Side-chain swaps in a nanobody against a STAS/SEC14 domain-containing protein

The starting design is a 113-residue nanobody that sits across helices and loops of a STAS/SEC14 domain-containing protein from Sphingomonadaceae. All structures and binding changes described here are computational predictions, not experimental observations.

Target sequence: MISVSYEEESGIVCTIASGLASVEEFEAYMPRAVELMQRSRARHGRSLHLVDAADNPVQARDTFDHITEVSSPAMEDEDRCAVIVHSTLARMQINRMGDSFVRRFFADREEARTWLLDEAQAEVGQ

Starting binder sequence: DVQLVESGGGLVQPGGSLRLSCAASESISGMLVMAWYRQGPGEQRELVAVIFLTGKPFYADSVKGRFTISRDNAKNMVYLLMSNLRPEDTAVYYCNRNSRGPWGQGTQVTVSS

Predicted complex (target, then binder):
Amino acid sequence: MISVSYEEESGIVCTIASGLASVEEFEAYMPRAVELMQRSRARHGRSLHLVDAADNPVQARDTFDHITEVSSPAMEDEDRCAVIVHSTLARMQINRMGDSFVRRFFADREEARTWLLDEAQAEVGQ
Amino acid sequence: DVQLVESGGGLVQPGGSLRLSCAASESISGMLVMAWYRQGPGEQRELVAVIFLTGKPFYADSVKGRFTISRDNAKNMVYLLMSNLRPEDTAVYYCNRNSRGPWGQGTQVTVSS
Repeated sequence: MISVSYEEESGIVCTIASGLASVEEFEAYMPRAVELMQRSRARHGRSLHLVDAADNPVQARDTFDHITEVSSPAMEDEDRCAVIVHSTLARMQINRMGDSFVRRFFADREEARTWLLDEAQAEVGQ
Repeated sequence: DVQLVESGGGLVQPGGSLRLSCAASESISGMLVMAWYRQGPGEQRELVAVIFLTGKPFYADSVKGRFTISRDNAKNMVYLLMSNLRPEDTAVYYCNRNSRGPWGQGTQVTVSS
């Protein structure tokens, strides 16, 4: 299962990934993710994306590879992605993907949100 | 690394049509999405259209209803049929599976009023 939402107060795009997602789920996910990432970028100068994969212990690499592929049309180098993952193996697998945007891993959702909001202000003038 | 070669660009009058082609060096049958991007003079590269492995398309609002993306997995080709072209569609067009490169040389589309 994969879903996306937008925190109106903060301008953070929130993805929840749980278990496996079908191609049809990614097809529904992509246009919403692209739209919301563009909205986040309009507010902050870069998109702020929180990916909660705490309940996705088995197929983390494949899931994140597909999220990246379908989100990539809206991604830019200045974007920031906070990934919530509890498994060290999953973190290592995702980290090997070699993306050009800034990505960091967290165990705690509040720490992830705080980091994203700090990054929104780190490069004033963007 | 997938090598991508764009072609089919050119000079066209407003209201005209062009068909862009993208030849991939590797099989695209395993690629969940393929996309067309464009970069106008002094602008950042922007998404134009996406095509899923299932054949389902997605379009940027600025081109919806005028452009058609398609893929031929057997020929390792991605296409962009552009109709009712406008001066603001003038750009170098790139195909890619994601926004991160490597990028091909692109193909220039110039819509001259």

Numbering is sequential along each chain and follows no antibody scheme. In the binder's first binding loop, CDR1, L32 rests on target V23, H66 and V70, and V33 on target E69. In CDR2, V50, F52 and F58 cover a largely hydrophobic patch around target M30, while binder T54 and K56 meet target E27. Framework Y37 and L47 touch target P73. In CDR3, R97 and R100 form salt bridges with target E69 and D99, respectively, and binder S99 hydrogen-bonds to the backbone of target S72.

The F52Q, T54W, F58Y and R100K variant's predicted engagement with the target fades sharply relative to the start. No reliable pose emerges. Glutamine removes the ring that lies on target F26 and M30, and tryptophan adds bulk beside target E27. Either could be costly, but the effects of the four swaps cannot be separated.

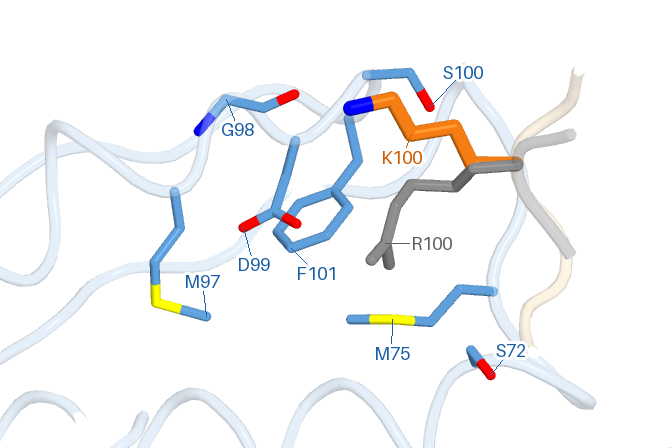
R100K overlaid on the earlier pose near target D99, with the old side chain gray, the new one orange and target residues blue. In every panel, a dashed line is a polar contact in that particular model; the text follows the consensus of the predictions, so the two can differ.

Following F58L and R97Y, modelled binding is reduced, and the binder's placement is uncertain. Leucine offers less surface to target M30, P31 and V34, and neutral tyrosine cannot keep the salt bridge with target E69, so both swaps may contribute.

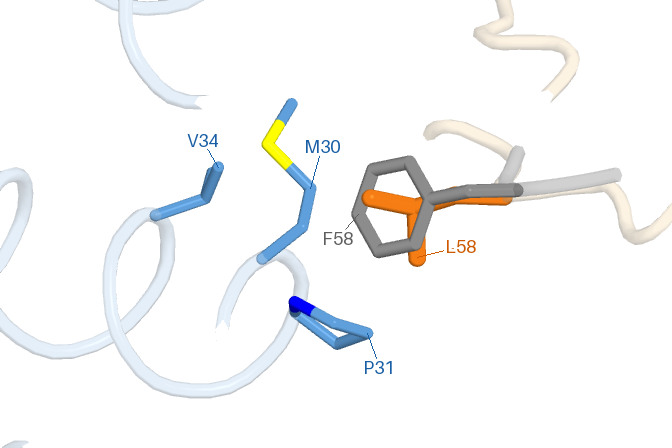
F58L beside target M30, P31 and V34.

The outcome of T54N is a predicted loss of binding. Threonine touches target V23 and hydrogen-bonds to target E27. The variant has no dependable pose to inspect, but asparagine, though able to donate hydrogen bonds, probably fits less well than a short, branched side chain carrying both methyl and hydroxyl groups.

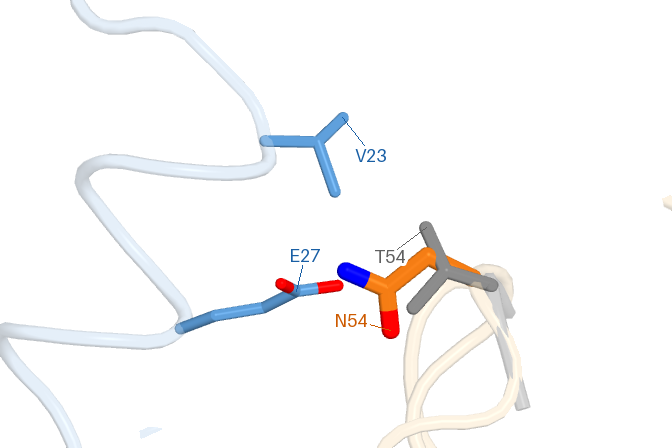
T54N overlaid on the earlier pose, with target V23 and E27.

The L32M and L53I variant's engagement is predicted to intensify. Binder M32 keeps the contact with target H66 and trades target V23 and V70 for F26, perhaps because flexible methionine reaches that aromatic ring more easily. Binder position 53 has no consistent contact before or after, although its contribution cannot be excluded. Both swaps are carried forward as the running best.

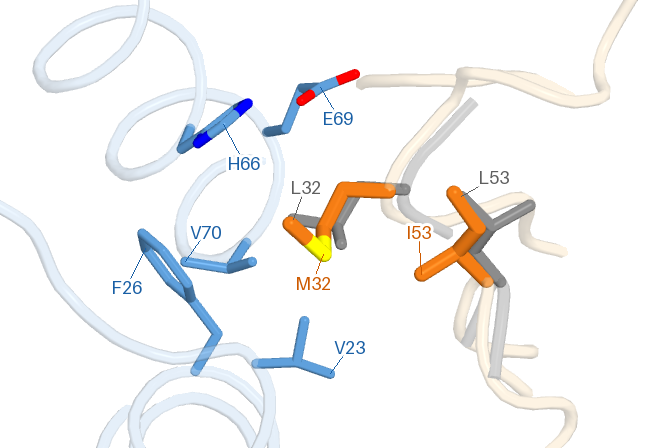
L32M and L53I, with target V23, F26, H66 and V70.

Following M32F and T54N, computed binding is greatly reduced, with no trustworthy pose. T54N is already unfavorable alone in the starting design, and a rigid ring may also fit poorly where methionine lies against target F26 and H66.

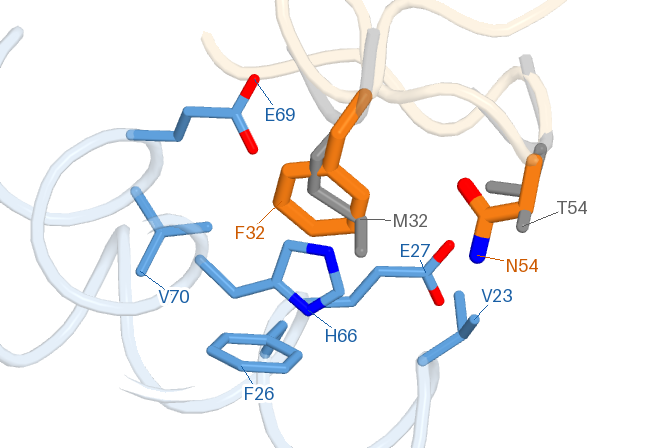
M32F and T54N overlaid on the earlier pose, with target V23, F26, E27 and H66.

The outcome of V33K and R100Y is a large loss of predicted binding. Lysine might seem suited to target E69, which the valine touches, but no convincing pose supports that pairing. Tyrosine meanwhile removes the positive charge beside target D99 and may forfeit the arginine's hydrogen bond to the backbone of target M97.

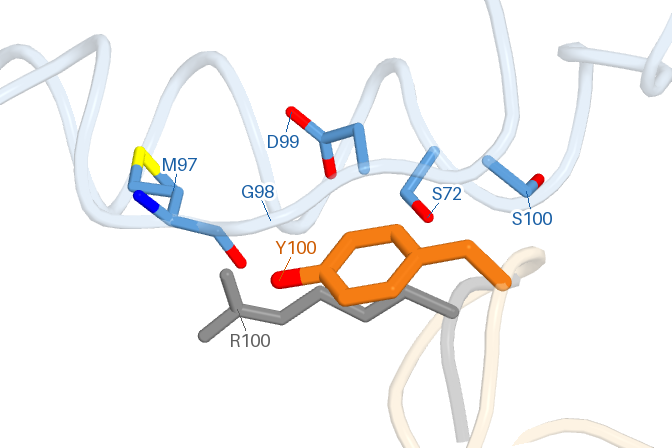
R100Y overlaid on the earlier pose, with target M97, G98 and D99.

The F52Y and S99P variant's engagement is expected to fade markedly, and its placement is unresolved. Tyrosine adds a hydroxyl to a ring seated against target F26, E27 and M30. Proline removes the hydroxyl of a serine that hydrogen-bonds to target S72, and may also distort CDR3.

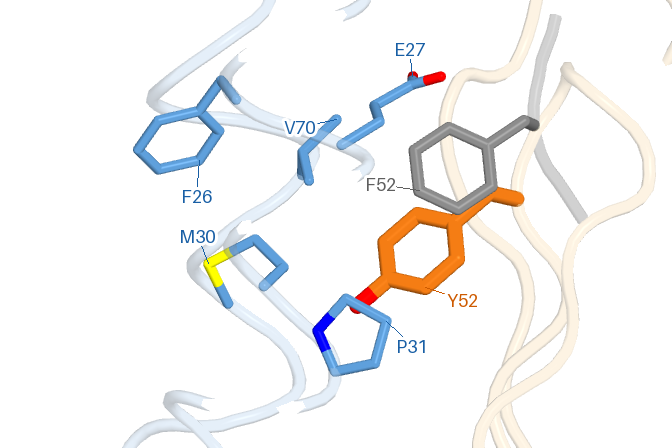
F52Y among target F26, E27 and M30.

Following V33N and F58V, predicted binding is reduced. Binder N33 replaces valine's simple contact with target E69 with a hydrogen bond to its backbone and reaches target P73, while binder V58 still touches target P31 and V34. However, binder Y37 loses target P73 and binder V50 loses target M30, suggesting that the new bond does not repay looser packing.

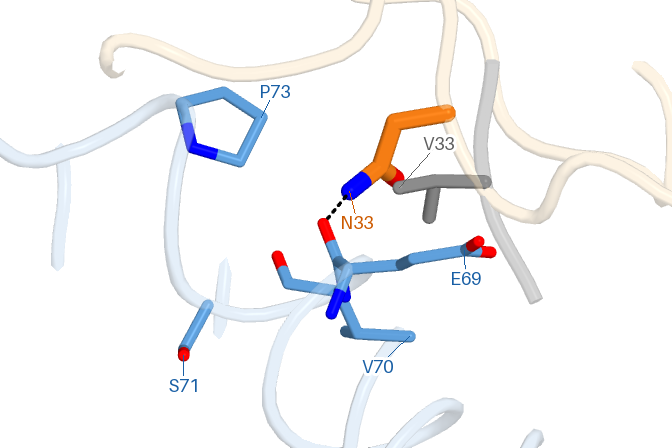
V33N near target E69 and P73.

The outcome of F52W and F58L is a steep loss of modelled binding, without a settled pose. Tryptophan may crowd the space against target F26, E27 and M30, while leucine probably covers target P31 and V34 less fully than phenylalanine does.

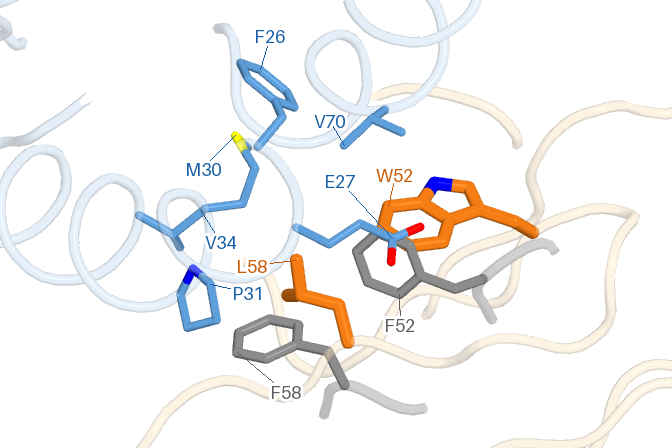
F52W and F58L, with target F26, E27, M30, P31 and V34.

The V33F variant's engagement is predicted to intensify greatly. Where valine touches target E69, phenylalanine lies against target F26 and P73, whose rings plausibly make good partners for an aromatic face. The framework contacts change too: binder Y37 hydrogen-bonds to the backbone of target P73, and binder Q44 to that of target D77 and E78, while binder L47 leaves target P73. This single swap accounts for the gain and joins the running best.

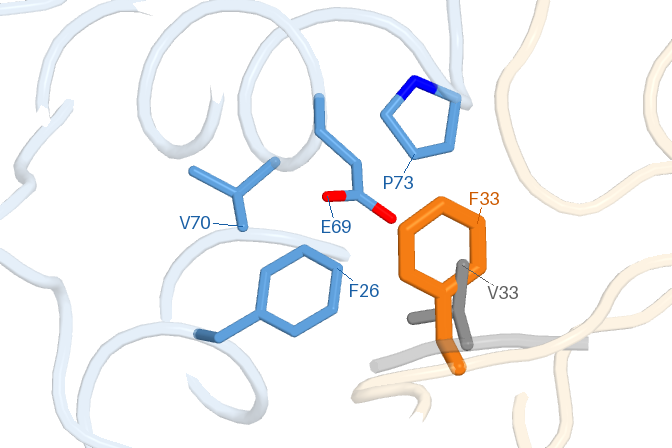
V33F with target F26, E69 and P73.

Following F52L and R97N, computed binding is much reduced. Leucine keeps target F26 and E27 but no longer reaches M30, and asparagine only grazes target E69, where arginine forms a salt bridge. Binder Q44 also loses its hydrogen bond to target D77. Both shorter side chains appear to leave surface uncovered, and a new contact between binder M32 and target V70 does not compensate.

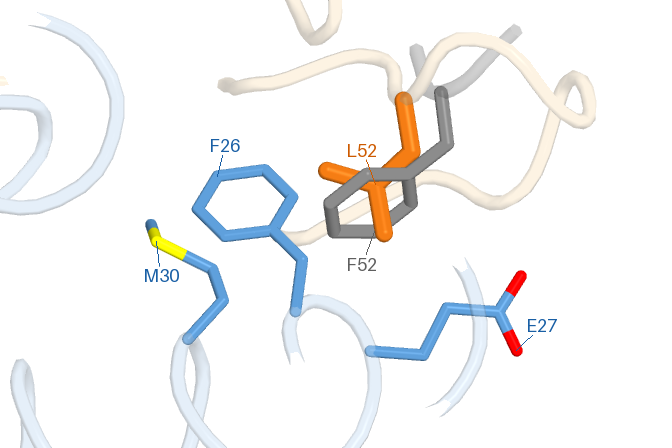
F52L beside target F26, E27 and M30.

The outcome of F33N, F52L, K56S and R100D is a large predicted loss of binding, with no clear placement. The variant gives up two rings that lie on target F26 and the lysine beside target E27. It also puts a negative charge where arginine pairs with target D99, which probably turns attraction into repulsion. No single swap can be blamed.

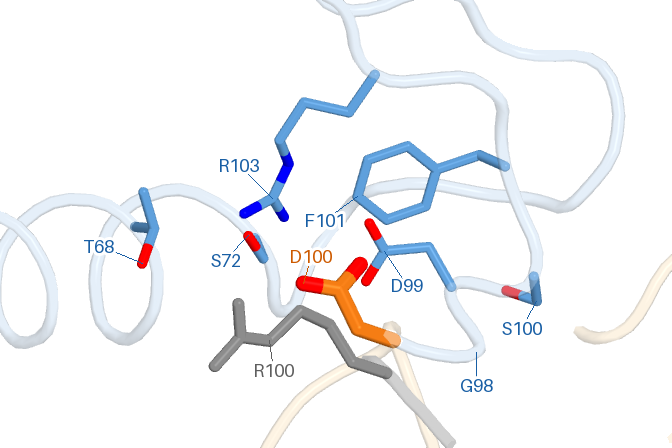
R100D overlaid on the earlier pose, with target D99 and R103.

The R100N variant's engagement is expected to fade. Asparagine hydrogen-bonds to target R103 and relieves the close approach of two positive charges, but the salt bridge with target D99 is lost, as is the hydrogen bond from binder Y37 to target P73. The salt bridge therefore seems worth more than the nearby repulsion costs.

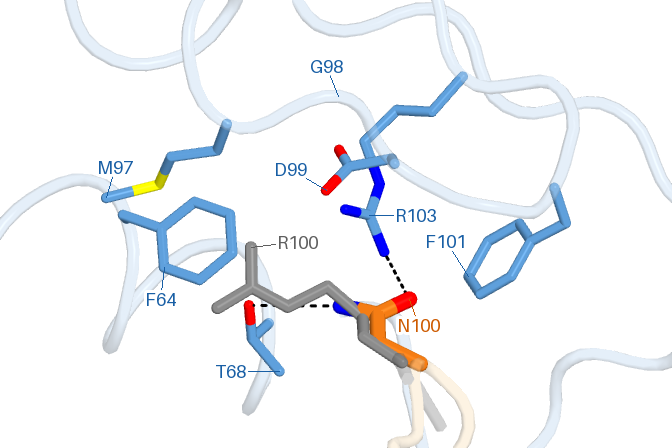
R100N near target D99 and R103.

Following F33Y, R97W, S99N and G101R, predicted binding is enhanced. Binder Y33 keeps the ring contacts with target F26 and P73 and adds a hydrogen bond to the backbone of target E69. Binder W97 rests against that glutamate in place of the salt bridge. Binder N99 retains serine's bonds to target S72 and S100, gives up contact with target P73, and gains a bond to the backbone of target M75. Binder R101 keeps glycine's backbone bond with target G98 and now also lies against it.

In the framework, binder R45 gains a salt bridge with target D77 and binder W103 a hydrogen bond to target S100, while in CDR3 R100 no longer sits close to target R103. The wider polar network probably underlies the gain, although no swap is isolated. All four enter the running best.

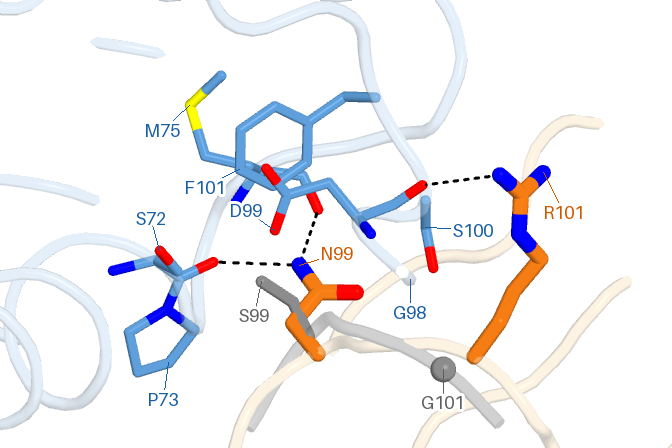
S99N and G101R, with target S72, M75, G98 and S100.

The outcome of M32L, T54S, N99S and R101G is a large loss of computed binding, and the pose shifts. Leucine holds target F26 but loses V23 and H66, and binder S54 keeps the bond to target E27 without threonine's contact on target V23. Binder positions 99 and 101 let go of the target, and the bonds from binder Y37 and Q44 to the target backbone disappear. A few new contacts, including binder Y33 on target M30, do not make up for this. Three swaps restore starting residues, suggesting that a residue's fit depends on its neighbors.

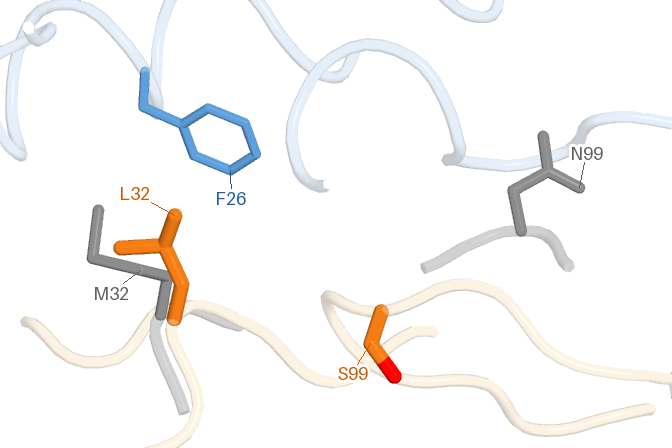
N99S and M32L, with the earlier binder overlaid on the new pose and target F26 drawn.

The M32A and R100K variant's modelled engagement fades sharply, leaving no reliable pose. Alanine is probably too short to span target V23, F26 and H66 as methionine does. Lysine keeps the charge that pairs with target D99, but may not reproduce arginine's reach and hydrogen-bonding geometry.

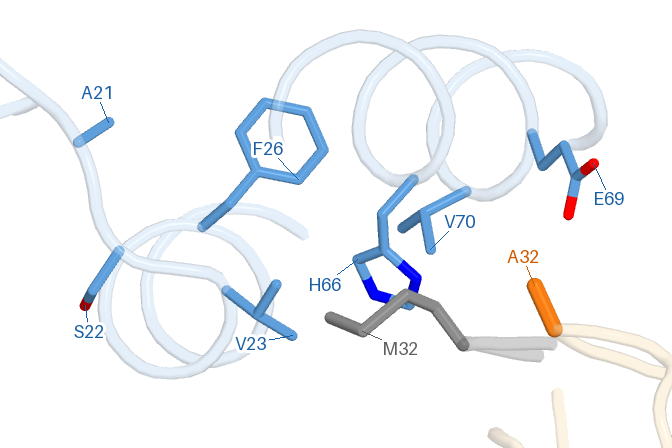
M32A among target V23, F26 and H66.

Following Y33W, K56R, F58H and N99P, predicted binding is greatly reduced, and placement is uncertain. Tryptophan lacks tyrosine's hydroxyl for the backbone of target E69, arginine enlarges the group beside target E27, and histidine brings polarity to target M30, P31 and V34. Proline cannot donate asparagine's bonds to target S72 and M75. Any of these may contribute.

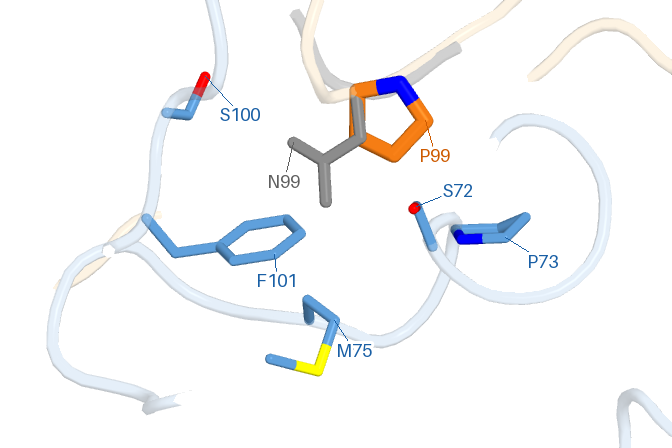
N99P overlaid on the earlier pose, with target S72, M75 and S100.

The outcome of Y33R and K56D is a large expected loss of binding. No dependable pose is available, but arginine removes the aromatic face from target F26 and P73, and aspartate probably repels target E27, which the lysine touches.

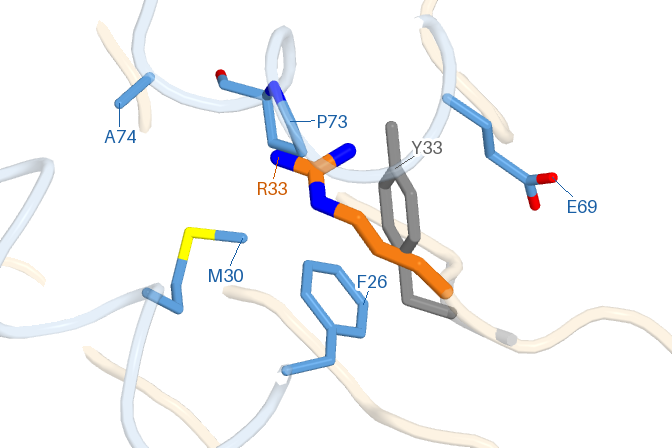
Y33R overlaid on the earlier pose, with target F26, E69 and P73.

The best design overall carries L32M, V33Y, L53I, R97W, S99N and G101R. It has a confidently modelled interface and is predicted to bind far better than the start.

Final binder sequence: DVQLVESGGGLVQPGGSLRLSCAASESISGMMYMAWYRQGPGEQRELVAVIFITGKPFYADSVKGRFTISRDNAKNMVYLLMSNLRPEDTAVYYCNWNNRRPWGQGTQVTVSS

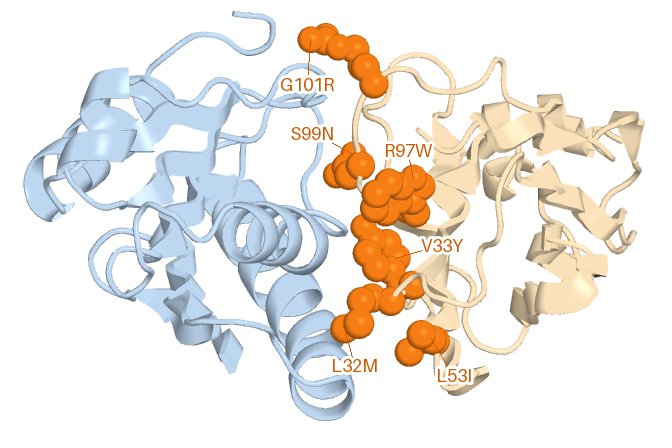
The final complex, with the target pale blue, the binder pale orange and side chains that differ from the start as orange spheres.

Against this target, the predictions most clearly favor phenylalanine or tyrosine at binder position 33, facing target F26 and P73. They also favor flexible methionine at binder position 32, phenylalanines at 52 and 58 over the patch around target M30, and threonine at 54 and lysine at 56 beside target E27. In CDR3, they favor arginine at 100 for target D99, along with the combination of binder W97 on target E69 and binder N99 and R101 bonding to the target backbone. Framework Y37, Q44, R45 and W103 add polar contacts. Only positions 33, 54 and 100 are tested by single swaps, so the other preferences are inferred from combinations. The predictions disfavor asparagine at 54 or 100, and variants that replace either CDR2 phenylalanine, put alanine or phenylalanine at 32, place a positive charge at 33 or proline at 99, or bring acidic side chains toward target E27 and D99.